Student: What surface of the target does this antibody Fv cover?

Tutor: The target is a stress-response A/B barrel domain-containing protein, and the Fv lies across parts of two helices, the neighbouring strands and nearby loops. All structures and binding outcomes here are computed, not measured.

Student: The target sequence is: MTIRNVVMWKLATEDPAERAEQAARIKAGLESLPAAVPEILSFEVGIDALFPGDNHDVVLIGDFADAEALQRYIDAPAHKEVAGYIRTVVGGRSAVDFEL

The starting design is: VH: QVQLVQSGAEVKKPGASVKVSCKASGYTGYINEMNWVRQATGQGLEWMGWMDLKDGDTGYAQKFQGRVTMTRNTSISTAYMELSSLRSEDTAVYYCAREVFHIISGKAKLREVWGQGTTVTVSS VL: QSVLTQPPSVSAAPGQKVTISCSGSSSNIGGNNVYWYQQLPGTAPKLLIYSNSSRPSGIPDRFSGSKSGTSATLGITGLQTGDEADYYCGTYDNSLGEAFVFGGGTKLTVL

Co-folded model of the target and the binder:
Amino acid sequence: MTIRNVVMWKLATEDPAERAEQAARIKAGLESLPAAVPEILSFEVGIDALFPGDNHDVVLIGDFADAEALQRYIDAPAHKEVAGYIRTVVGGRSAVDFEL
Amino acid sequence: QVQLVQSGAEVKKPGASVKVSCKASGYTGYINEMNWVRQATGQGLEWMGWMDLKDGDTGYAQKFQGRVTMTRNTSISTAYMELSSLRSEDTAVYYCAREVFHIISGKAKLREVWGQGTTVTVSS
Amino acid sequence: QSVLTQPPSVSAAPGQKVTISCSGSSSNIGGNNVYWYQQLPGTAPKLLIYSNSSRPSGIPDRFSGSKSGTSATLGITGLQTGDEADYYCGTYDNSLGEAFVFGGGTKLTVL
């Protein structure tokens, strides 16, 4: 069963310029992953356009063949590098993994 | 309410290992990260590493890579830091510190709580 | 020796303002969020500032943080004798694999 992973991050910073810079860096890092991680069947990254500072700041929507593929993606070195940066700037994270 | 209670003081010989526990009570929050920091007498703070309390992922300071292991037992809300191959230079107070974020009125607010510290003395 | 440089000590009279500097590099302060900690004598550290300028709940607004380029500053106004403590800056360092580093600390004396 294909698994859809939806993740939303809230940045810890309250400064608009820092928020924009950090969100852009997260987006660029995440968008580099499909080339490095074959388990990714589809991948979409969005930055909140309408209510920056109030909504969550970044969303990821990714599709994986099954739960085992999702786990290999989580464990991939390229993912760990991007997640390492996200860890340093994030103040909130919500996720849902569901079957398609 | 998060409160951190650490295990008691330890006296060790060089070459031994020490395992310090850090029990959290009053759990709440969304981002949960445990950091370990030590401080030798009269010295500054030294970061040792971090652990994600939910999935157990860790990152260690290069200085301690190969000697430190951070673990947790979620059923009793306890994190552990084990330091092996002890030397006299490892004599210090060891702190656990928990970072917890809450979203309040759309803003991510950090609350950081420290344990009381565990004195580890390494002497022959 | 820390990669983050702080003055060893500063002093000021009650009611006055003091600033504590933290100098680093592009691999730490220049690209990462800065944190400030207070350590009262004989106690564990306490977070004063996170994400460069944000205060945790319960920290009064007479404590402030800022950064510019590769330097950060903690400001304390309305000094009280209870502010006498060691103060540490900290941040992540990209050259160290996103490891956290502390400054060497600054002893504040309230005269």
């Amino acid at each position: 069963m294909t698994i859809r992973n939806v993740v939303m991050w809230k940045l810890a910073t309250e400064d608009p310029a820092e928020r924009a810079e950090q969100a852009a860096r997260i987006k660029a890092g995440l968008e580099s992953l499909p080339a490095a991680v074959p388990e990714i069947l589809s991948f979409e990254v969005g930055i909140d356009a309408l209510f920056p500072g109030d909504n969550h700041d970044v969303v990821l929507i990714g599709d994986f063949a099954d739960a085992e593929a999702l786990q290999r993606y989580i464990d991939a070195p390229a993912h760990k590098e991007v997640a390492g940066y996200i860890r340093t700037v994030v103040g909130g994270r919500s996720a849902v993994d569901f079957e398609l | 309410q998060v409160q951190l209670v650490q295990s008691g003081a330890e006296v060790k010989k060089p070459g031994a290992s020490v395992k310090v526990s850090c029990k959290a009570s009053g759990y709440t929050g969304y981002i949960n990260e445990m950091n370990w920091v030590r401080q030798a007498t009269g010295q500054g703070l030294e970061w040792m590493g971090w652990m994600d309390l939910k999935d157990g992922d860790t990152g260690y300071a290069q200085k301690f890579q190969g000697r430190v292991t951070m673990t947790r037992n979620t059923s009793i809300s306890t994190a552990y830091m084990e330091l092996s191959s002890l030397r006299s230079e490892d004599t210090a107070v060891y702190y656990c510190a928990r970072e917890v974020f809450h979203i309040i009125s759309g803003k991510a607010k950090l609350r950081e709580v420290w344990g009381q510290g565990t004195t580890v003395t390494v002497s022959s | 020796q820390s990669v983050l440089t702080q003055p060893p000590s500063v002093s000021a009279a009650p009611g006055q303002k003091v600033t504590i500097s933290c100098s680093g590099s592009s691999s730490n302060i220049g690209g990462n969020n800065v944190y400030w900690y207070q350590q009262l004598p004989g106690t564990a550290p306490k977070l004063l500032i996170y994400s460069n300028s944000s205060r945790p709940s319960g920290i009064p607004d007479r404590f402030s943080g800022s950064k510019s380029g590769t330097s950060a500053t903690l400001g304390i106004t309305g000094l009280q004798t209870g502010d006498e403590a060691d103060y540490y800056c900290g941040t992540y360092d990209n050259s160290l694999g996103e490891a956290f580093v502390f400054g060497g600390g600054t002893k504040l004396t309230v005269l």

Tutor: H: and L: mark the binder's heavy and light chains; unprefixed residues are the target's. Numbering is sequential along each chain, not by an antibody scheme.

Student: In CDR-L2, L:Asn52 hydrogen-bonds to Glu18, and in CDR-L3, L:Tyr92 rests against Thr88. What's the likely effect of L:N52P + L:Y92L?

Tutor: A large predicted loss in binding, so the start remains the current lead. No reliable pose emerges. Proline may distort the loop, or leucine may cover Thr88 poorly, but neither can be singled out.

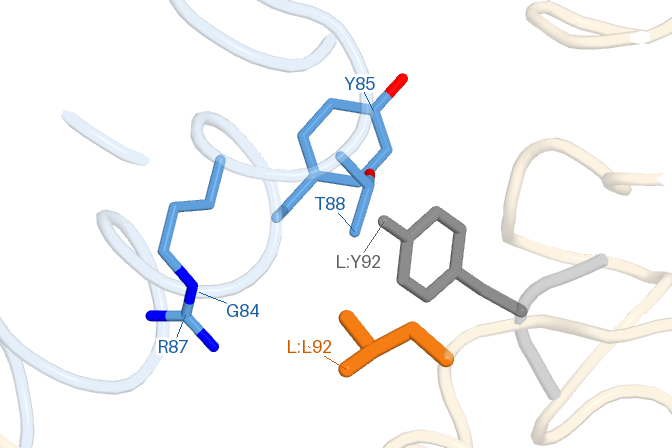
L:Y92L near Arg87 and Thr88, with the old side chain gray, the new one orange and target residues blue. The close-ups each come from a single predicted structure, whose polar contacts are dashed; only those that persist from model to model count as bonds in the text.

Student: H:Tyr30 in CDR-H1 has no stable contact, while L:Glu98 in CDR-L3 meets Thr88 and makes a backbone hydrogen bond to Arg87. Is H:Y30E + L:E98D a predicted gain-of-affinity change?

Tutor: Yes, predicted affinity improves, and this becomes the current lead. H:Glu30 reaches Gly92, and L:Asn94 gains a hydrogen bond to Arg25. The shorter L:Asp98 only grazes the helix around Thr88, so the benefit may come from those other contacts.

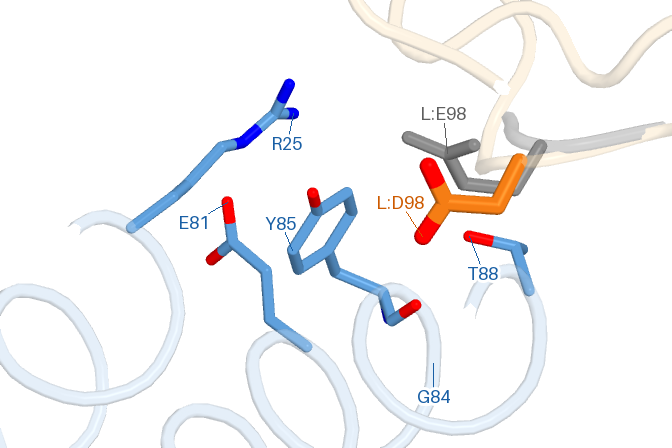
L:E98D beside Gly84, Tyr85 and Thr88.

Student: In CDR-H3, H:Ile103 lies against Lys10 and H:Ala108 against Gly91. Going by predicted binding, is H:I103F + H:A108P worth synthesizing?

Tutor: No, it is expected to bind far worse. The complex cannot be placed confidently, so contacts offer no explanation. A bulkier ring and a constrained backbone might together disturb the loop's fit against the strands.

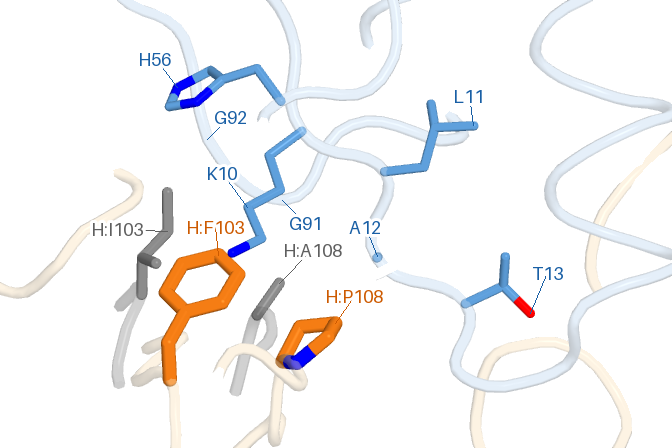
H:I103F + H:A108P near Lys10, Ala12 and Gly91.

Student: L:Asn94 in CDR-L3 now hydrogen-bonds to Arg25. Is L:N94S better, worse or the same as the current lead?

Tutor: Better, by prediction, and it is carried forward. Serine makes no lasting target contact, but L:Asp98 settles against Thr88. Perhaps the smaller residue lets the loop sit more comfortably, outweighing the lost bond.

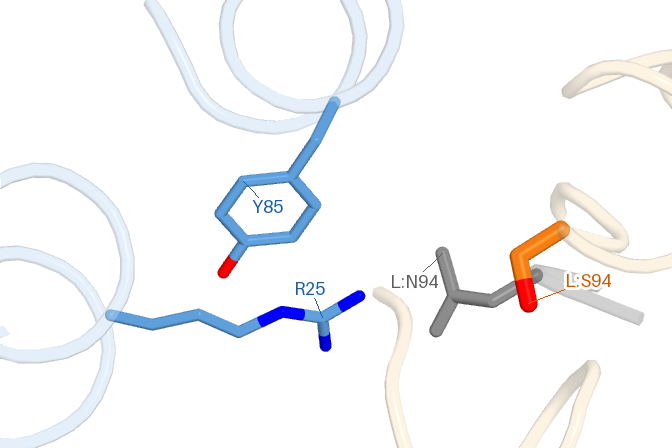
L:N94S with Arg25 and Tyr85.

Student: H:Ala108 contacts Gly91, and L:Asp98 contacts Thr88 with a backbone bond to Arg87. What should I expect from H:A108L + L:D98H?

Tutor: A loss in binding is predicted. Leucine adds Lys10, while histidine hydrogen-bonds to Glu81 and lies over Gly84 and Tyr85. However, H:Glu30 leaves Gly92 and H:Ile31 leaves Val90, suggesting that the local gains come at CDR-H1's expense.

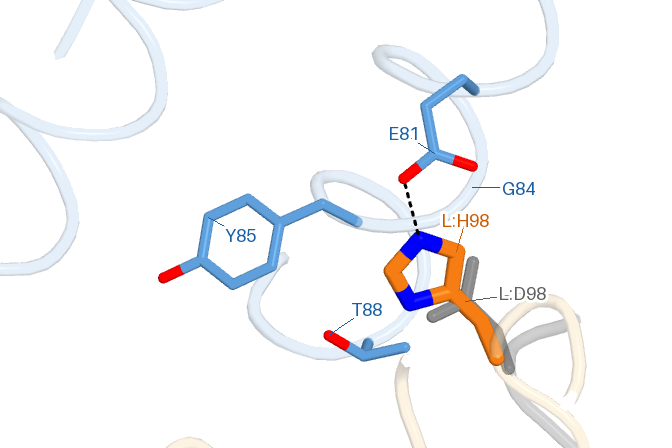
L:D98H among Glu81, Gly84, Tyr85 and Thr88.

Student: H:Ile31 spans Val90, Gly91 and Gly92, while L:Asn32 in CDR-L1 just brushes Thr88. Does H:I31V + L:N32V raise computed affinity?

Tutor: No, it sharply reduces predicted affinity. H:Val31 keeps only Gly92, which H:Glu30 loses, and L:Val32 merely skims Tyr85 and Thr88. Shorter reach along the strand may matter, as may losing a polar group beside the helix.

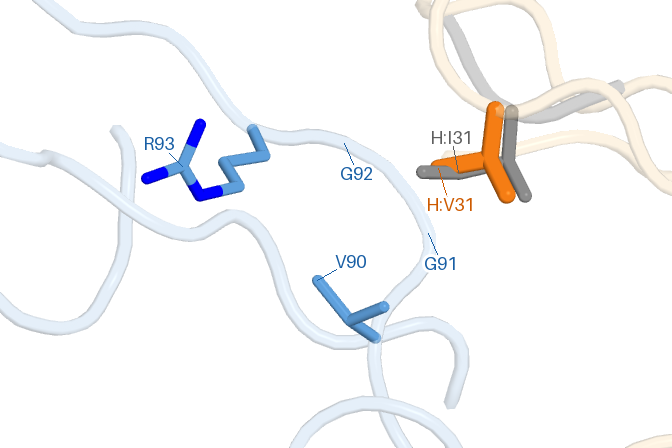
H:I31V beside Val90, Gly91, Gly92 and Arg93.

Student: H:Ile103 leans on Lys10, and H:Lys109 forms a salt bridge with Glu14. Is H:I103N + H:K109N worth making?

Tutor: No, it is predicted to bind much more weakly. H:Asn103 has no steady partner, and H:Asn109 hardly reaches Glu14. H:Phe101 and L:Ser51 gain contacts, but CDR-H1 loses some. Removing both nonpolar packing and a charge pair plausibly loosens CDR-H3.

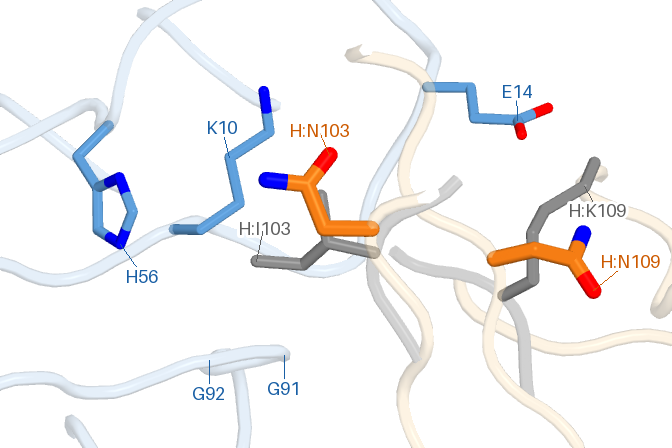
H:I103N + H:K109N near Lys10 and Glu14.

Student: H:Lys107 in CDR-H3 lies against Glu14, and L:Asp98 engages Arg87 and Thr88. How does H:K107E + L:D98Y compare with the current lead?

Tutor: About the same in predicted binding, so it isn't kept. H:Glu107 bridges to Arg19 but sits near the like-charged Glu14. Tyrosine covers Gly84, Tyr85 and Thr88 and hydrogen-bonds to Arg25. Gains and repulsion may cancel.

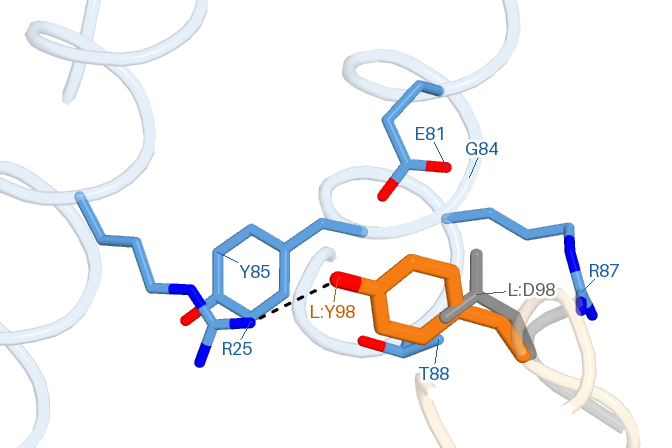
L:D98Y with Arg25, Gly84, Tyr85 and Thr88.

Student: Given H:Ile31's packing along Val90 to Gly92, what's the likely effect of H:I31H alone?

Tutor: Predicted binding weakens. Histidine only grazes Val90 and Gly91, and H:Glu30 and H:Ala108 lose their strand contacts, despite light-chain gains at Thr13 and Glu14. A rigid, polar ring may fit poorly against this glycine stretch.

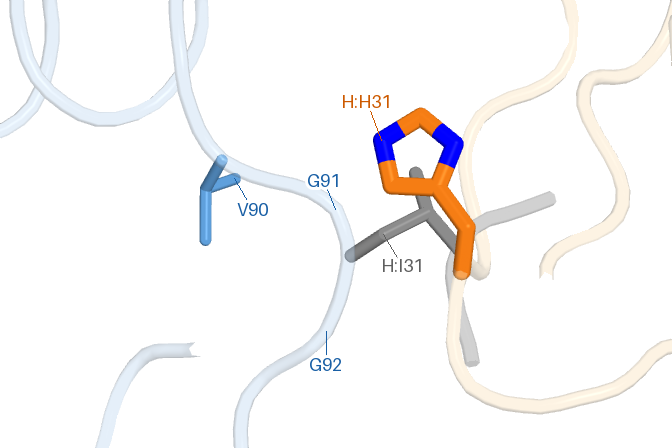
H:I31H next to Val90, Gly91 and Gly92.

Student: Around CDR-L2, L:Ser51 lightly touches Ala12, Thr13 and Glu18, and L:Ser54 brushes Glu14. Is L:S51E + L:S54M expected to gain affinity?

Tutor: No, predicted affinity falls steeply, with no dependable pose to inspect. Glutamate near Glu18 could be repelled, and both larger side chains could crowd the target's loop.

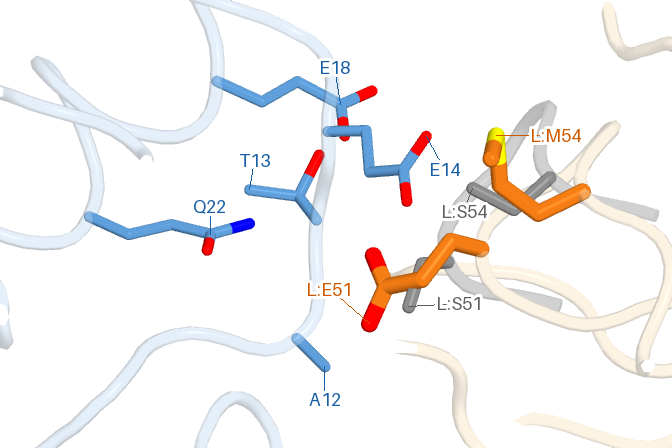
L:S51E + L:S54M near Thr13, Glu14 and Glu18.

Student: H:Gly106 makes a backbone hydrogen bond to Lys10, and H:Lys107 contacts Glu14. Would H:G106T + H:K107H be worth synthesizing?

Tutor: No, its expected binding is far worse. Threonine loses the bond and scarcely meets Gly53 and Asp54, while histidine holds no stable contact. L:Ser51 gains Thr13, but CDR-H3 may need glycine's flexibility, lysine's charge or both.

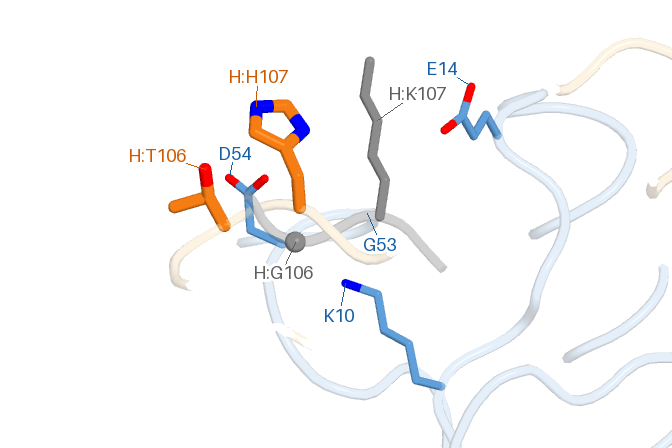
H:G106T + H:K107H with Lys10, Glu14, Gly53 and Asp54.

Student: H:Phe101 in CDR-H3 covers Ala12 and Gly91, and L:Asp98 meets Arg87 and Thr88. Is H:F101W + L:D98E better, worse or the same?

Tutor: Better in the predictions, making it the current lead. Tryptophan covers the same residues, perhaps more fully, and the restored glutamate lies against Tyr85 and Thr88. L:Asn32 gains a hydrogen bond to Thr88, while L:Asn52 loses packing against Glu18 but still bonds to it. Neither mutation can take sole credit.

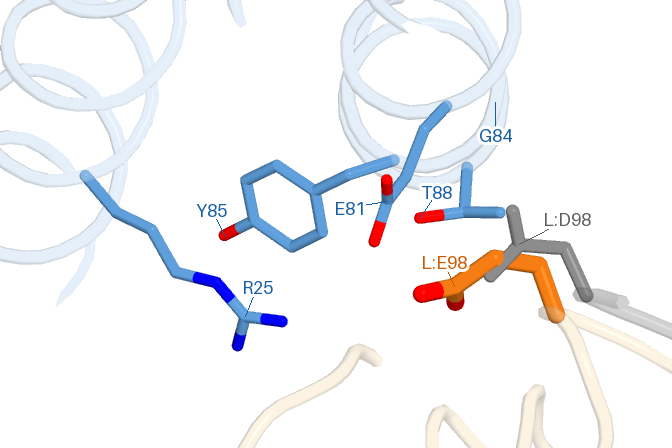
L:D98E beside Tyr85 and Thr88.

Student: With H:Ile31 along Val90 to Gly92 and L:Glu98 against Tyr85 and Thr88, what is H:I31Q + L:E98Q likely to do?

Tutor: Likely no real change, so the current lead stays. H:Gln31 has no persistent contact. L:Gln98 keeps Tyr85 and takes over the Thr88 hydrogen bond from L:Asn32, and L:Gly31 bonds to Arg25. Either these compensate, or isoleucine's packing is dispensable here.

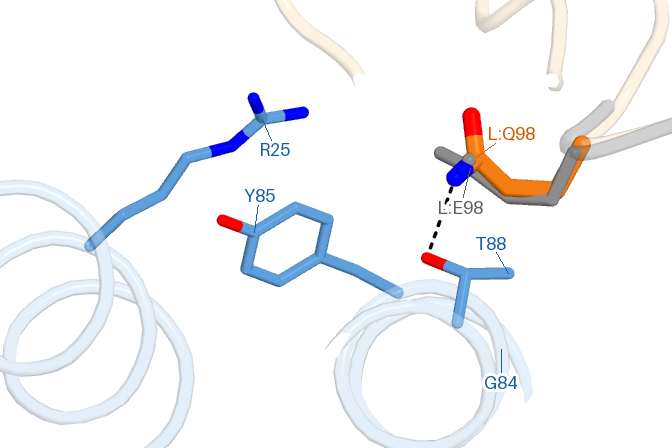
L:E98Q near Arg25, Tyr85 and Thr88.

Student: H:Gly106 still has its backbone bond to Lys10. Is H:G106S expected to be a gain-of-affinity mutation?

Tutor: No, it reduces predicted affinity. Serine keeps the bond and adds contact with Asp54, so the contacts don't explain the loss. The loop may favor a backbone shape that suits glycine, which would also fit the threonine design.

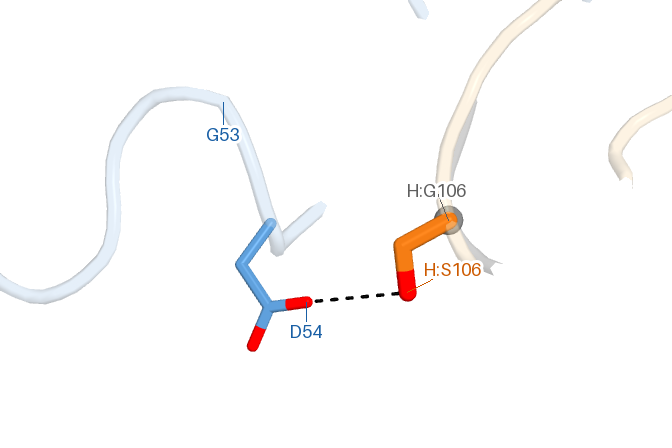
H:G106S beside Gly53 and Asp54.

Student: H:Ala108 sits on Gly91, and L:Glu98 on Tyr85 and Thr88. Does its predicted binding make H:A108P + L:E98Y worth synthesizing?

Tutor: No, it is predicted to bind worse. Proline adds Lys10 and Ala12, and tyrosine adds Gly84 and a bond to Arg25, though L:Asn32 loses Thr88. This tyrosine appeared earlier in a neutral design, whereas every design replacing H:Ala108 has lost ground. That casts suspicion on proline without isolating it.

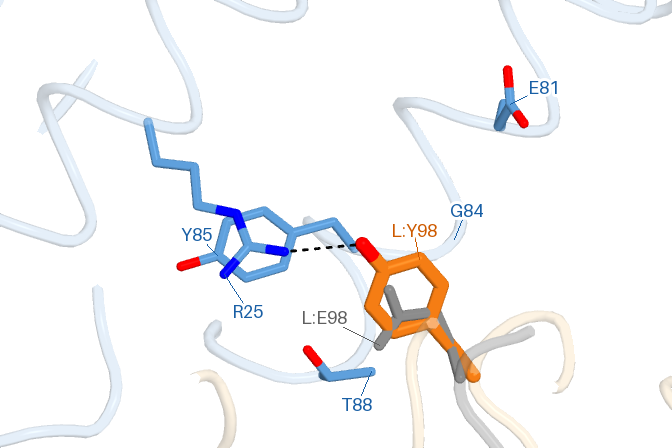
L:E98Y among Arg25, Gly84, Tyr85 and Thr88.

Student: H:Trp50 in CDR-H2 lies against Arg87, and L:Asn52 hydrogen-bonds to Glu18. Where does H:W50D + L:N52Y stand against the current lead?

Tutor: Far worse, as modelled. Aspartate forms a salt bridge with Arg87, and Glu18 meets the tyrosine and pairs with L:Lys67. But the hydrogen bonds from L:Asn52, L:Asn32 to Thr88 and L:Asn33 to Gln22 disappear. New charge pairs apparently cannot replace aromatic packing and those bonds.

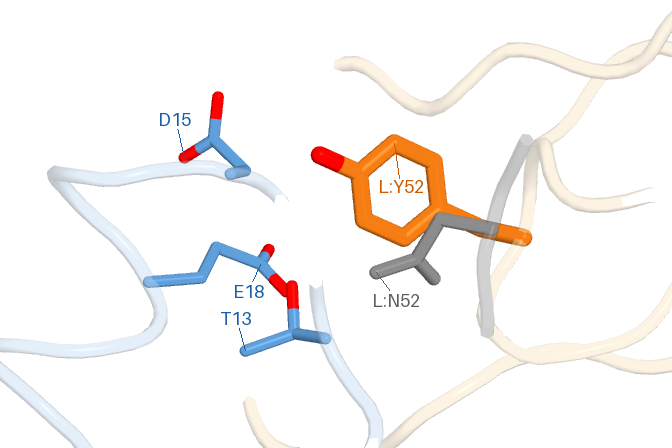
L:N52Y near Thr13, Asp15 and Glu18.

Student: L:Tyr92 rests against Thr88. What's the likely effect of L:Y92W?

Tutor: Likely little change, and it isn't adopted. Tryptophan reaches Arg87 as well, and L:Ser51 and L:Ser94 gain hydrogen bonds, but L:Glu98 loses Thr88. Another aromatic ring seems acceptable without offering a net benefit.

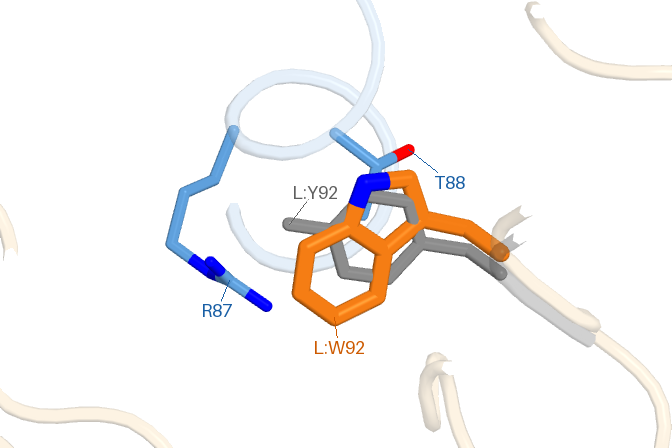
L:Y92W beside Arg87 and Thr88.

Student: L:Ser54 only brushes Glu14, while L:Tyr92 contacts Thr88. Does L:S54Y + L:Y92M improve predicted affinity?

Tutor: No, computed affinity drops greatly. L:Tyr54 hydrogen-bonds to Thr13 and the backbone of Glu14 and Asp15, and methionine still meets Thr88. Despite further polar gains elsewhere, L:Asn32 and L:Glu98 lose their hold on the helix. The aromatic ring of L:Tyr92 may support those neighbours, though either mutation could be responsible.

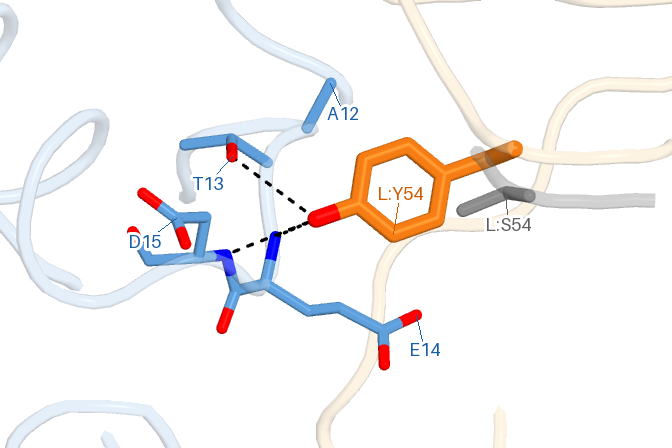
L:S54Y with Ala12, Thr13, Glu14 and Asp15.

Student: Which design comes out best overall?

Tutor: The one carrying H:Y30E + H:F101W + L:N94S, with L:Glu98 back as it began. It is predicted to bind far better than the start, with a confidently modelled interface.

Its sequence is: VH: QVQLVQSGAEVKKPGASVKVSCKASGYTGEINEMNWVRQATGQGLEWMGWMDLKDGDTGYAQKFQGRVTMTRNTSISTAYMELSSLRSEDTAVYYCAREVWHIISGKAKLREVWGQGTTVTVSS VL: QSVLTQPPSVSAAPGQKVTISCSGSSSNIGGNNVYWYQQLPGTAPKLLIYSNSSRPSGIPDRFSGSKSGTSATLGITGLQTGDEADYYCGTYDSSLGEAFVFGGGTKLTVL

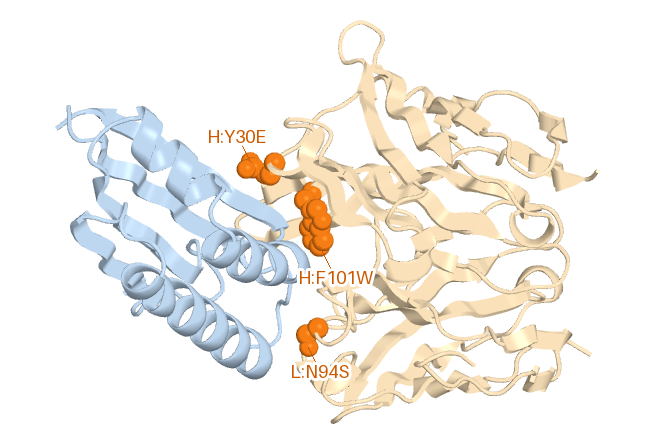
The whole final complex, target pale blue and binder pale orange, with side chains that differ from the start as orange spheres.

Student: So what does this target want from a binder?

Tutor: Along Lys10, Ala12 and Val90 to Gly92, the predictions favor nonpolar packing from H:Trp101, H:Ile103 and, less strictly, H:Ile31, with H:Gly106 and H:Ala108 kept small. They favor positive charge near Glu14, where H:Lys109 forms a salt bridge.

On the helices, they favor aromatic H:Trp50 and acidic H:Glu33 at Arg87, although the latter is never varied, and an aromatic such as L:Tyr92 at Thr88. Compact, polar L:Asn32, L:Asn33 and L:Asn52 supply hydrogen bonds to Thr88, Gln22 and Glu18, while L:Glu98 looks more open to replacement.

They disfavor designs that put proline in the contacting loops or bulky or acidic residues around CDR-L2, though that evidence comes from paired mutations. Extra contacts alone are a poor guide, since several designs gain them while losing existing ones and are predicted to bind worse.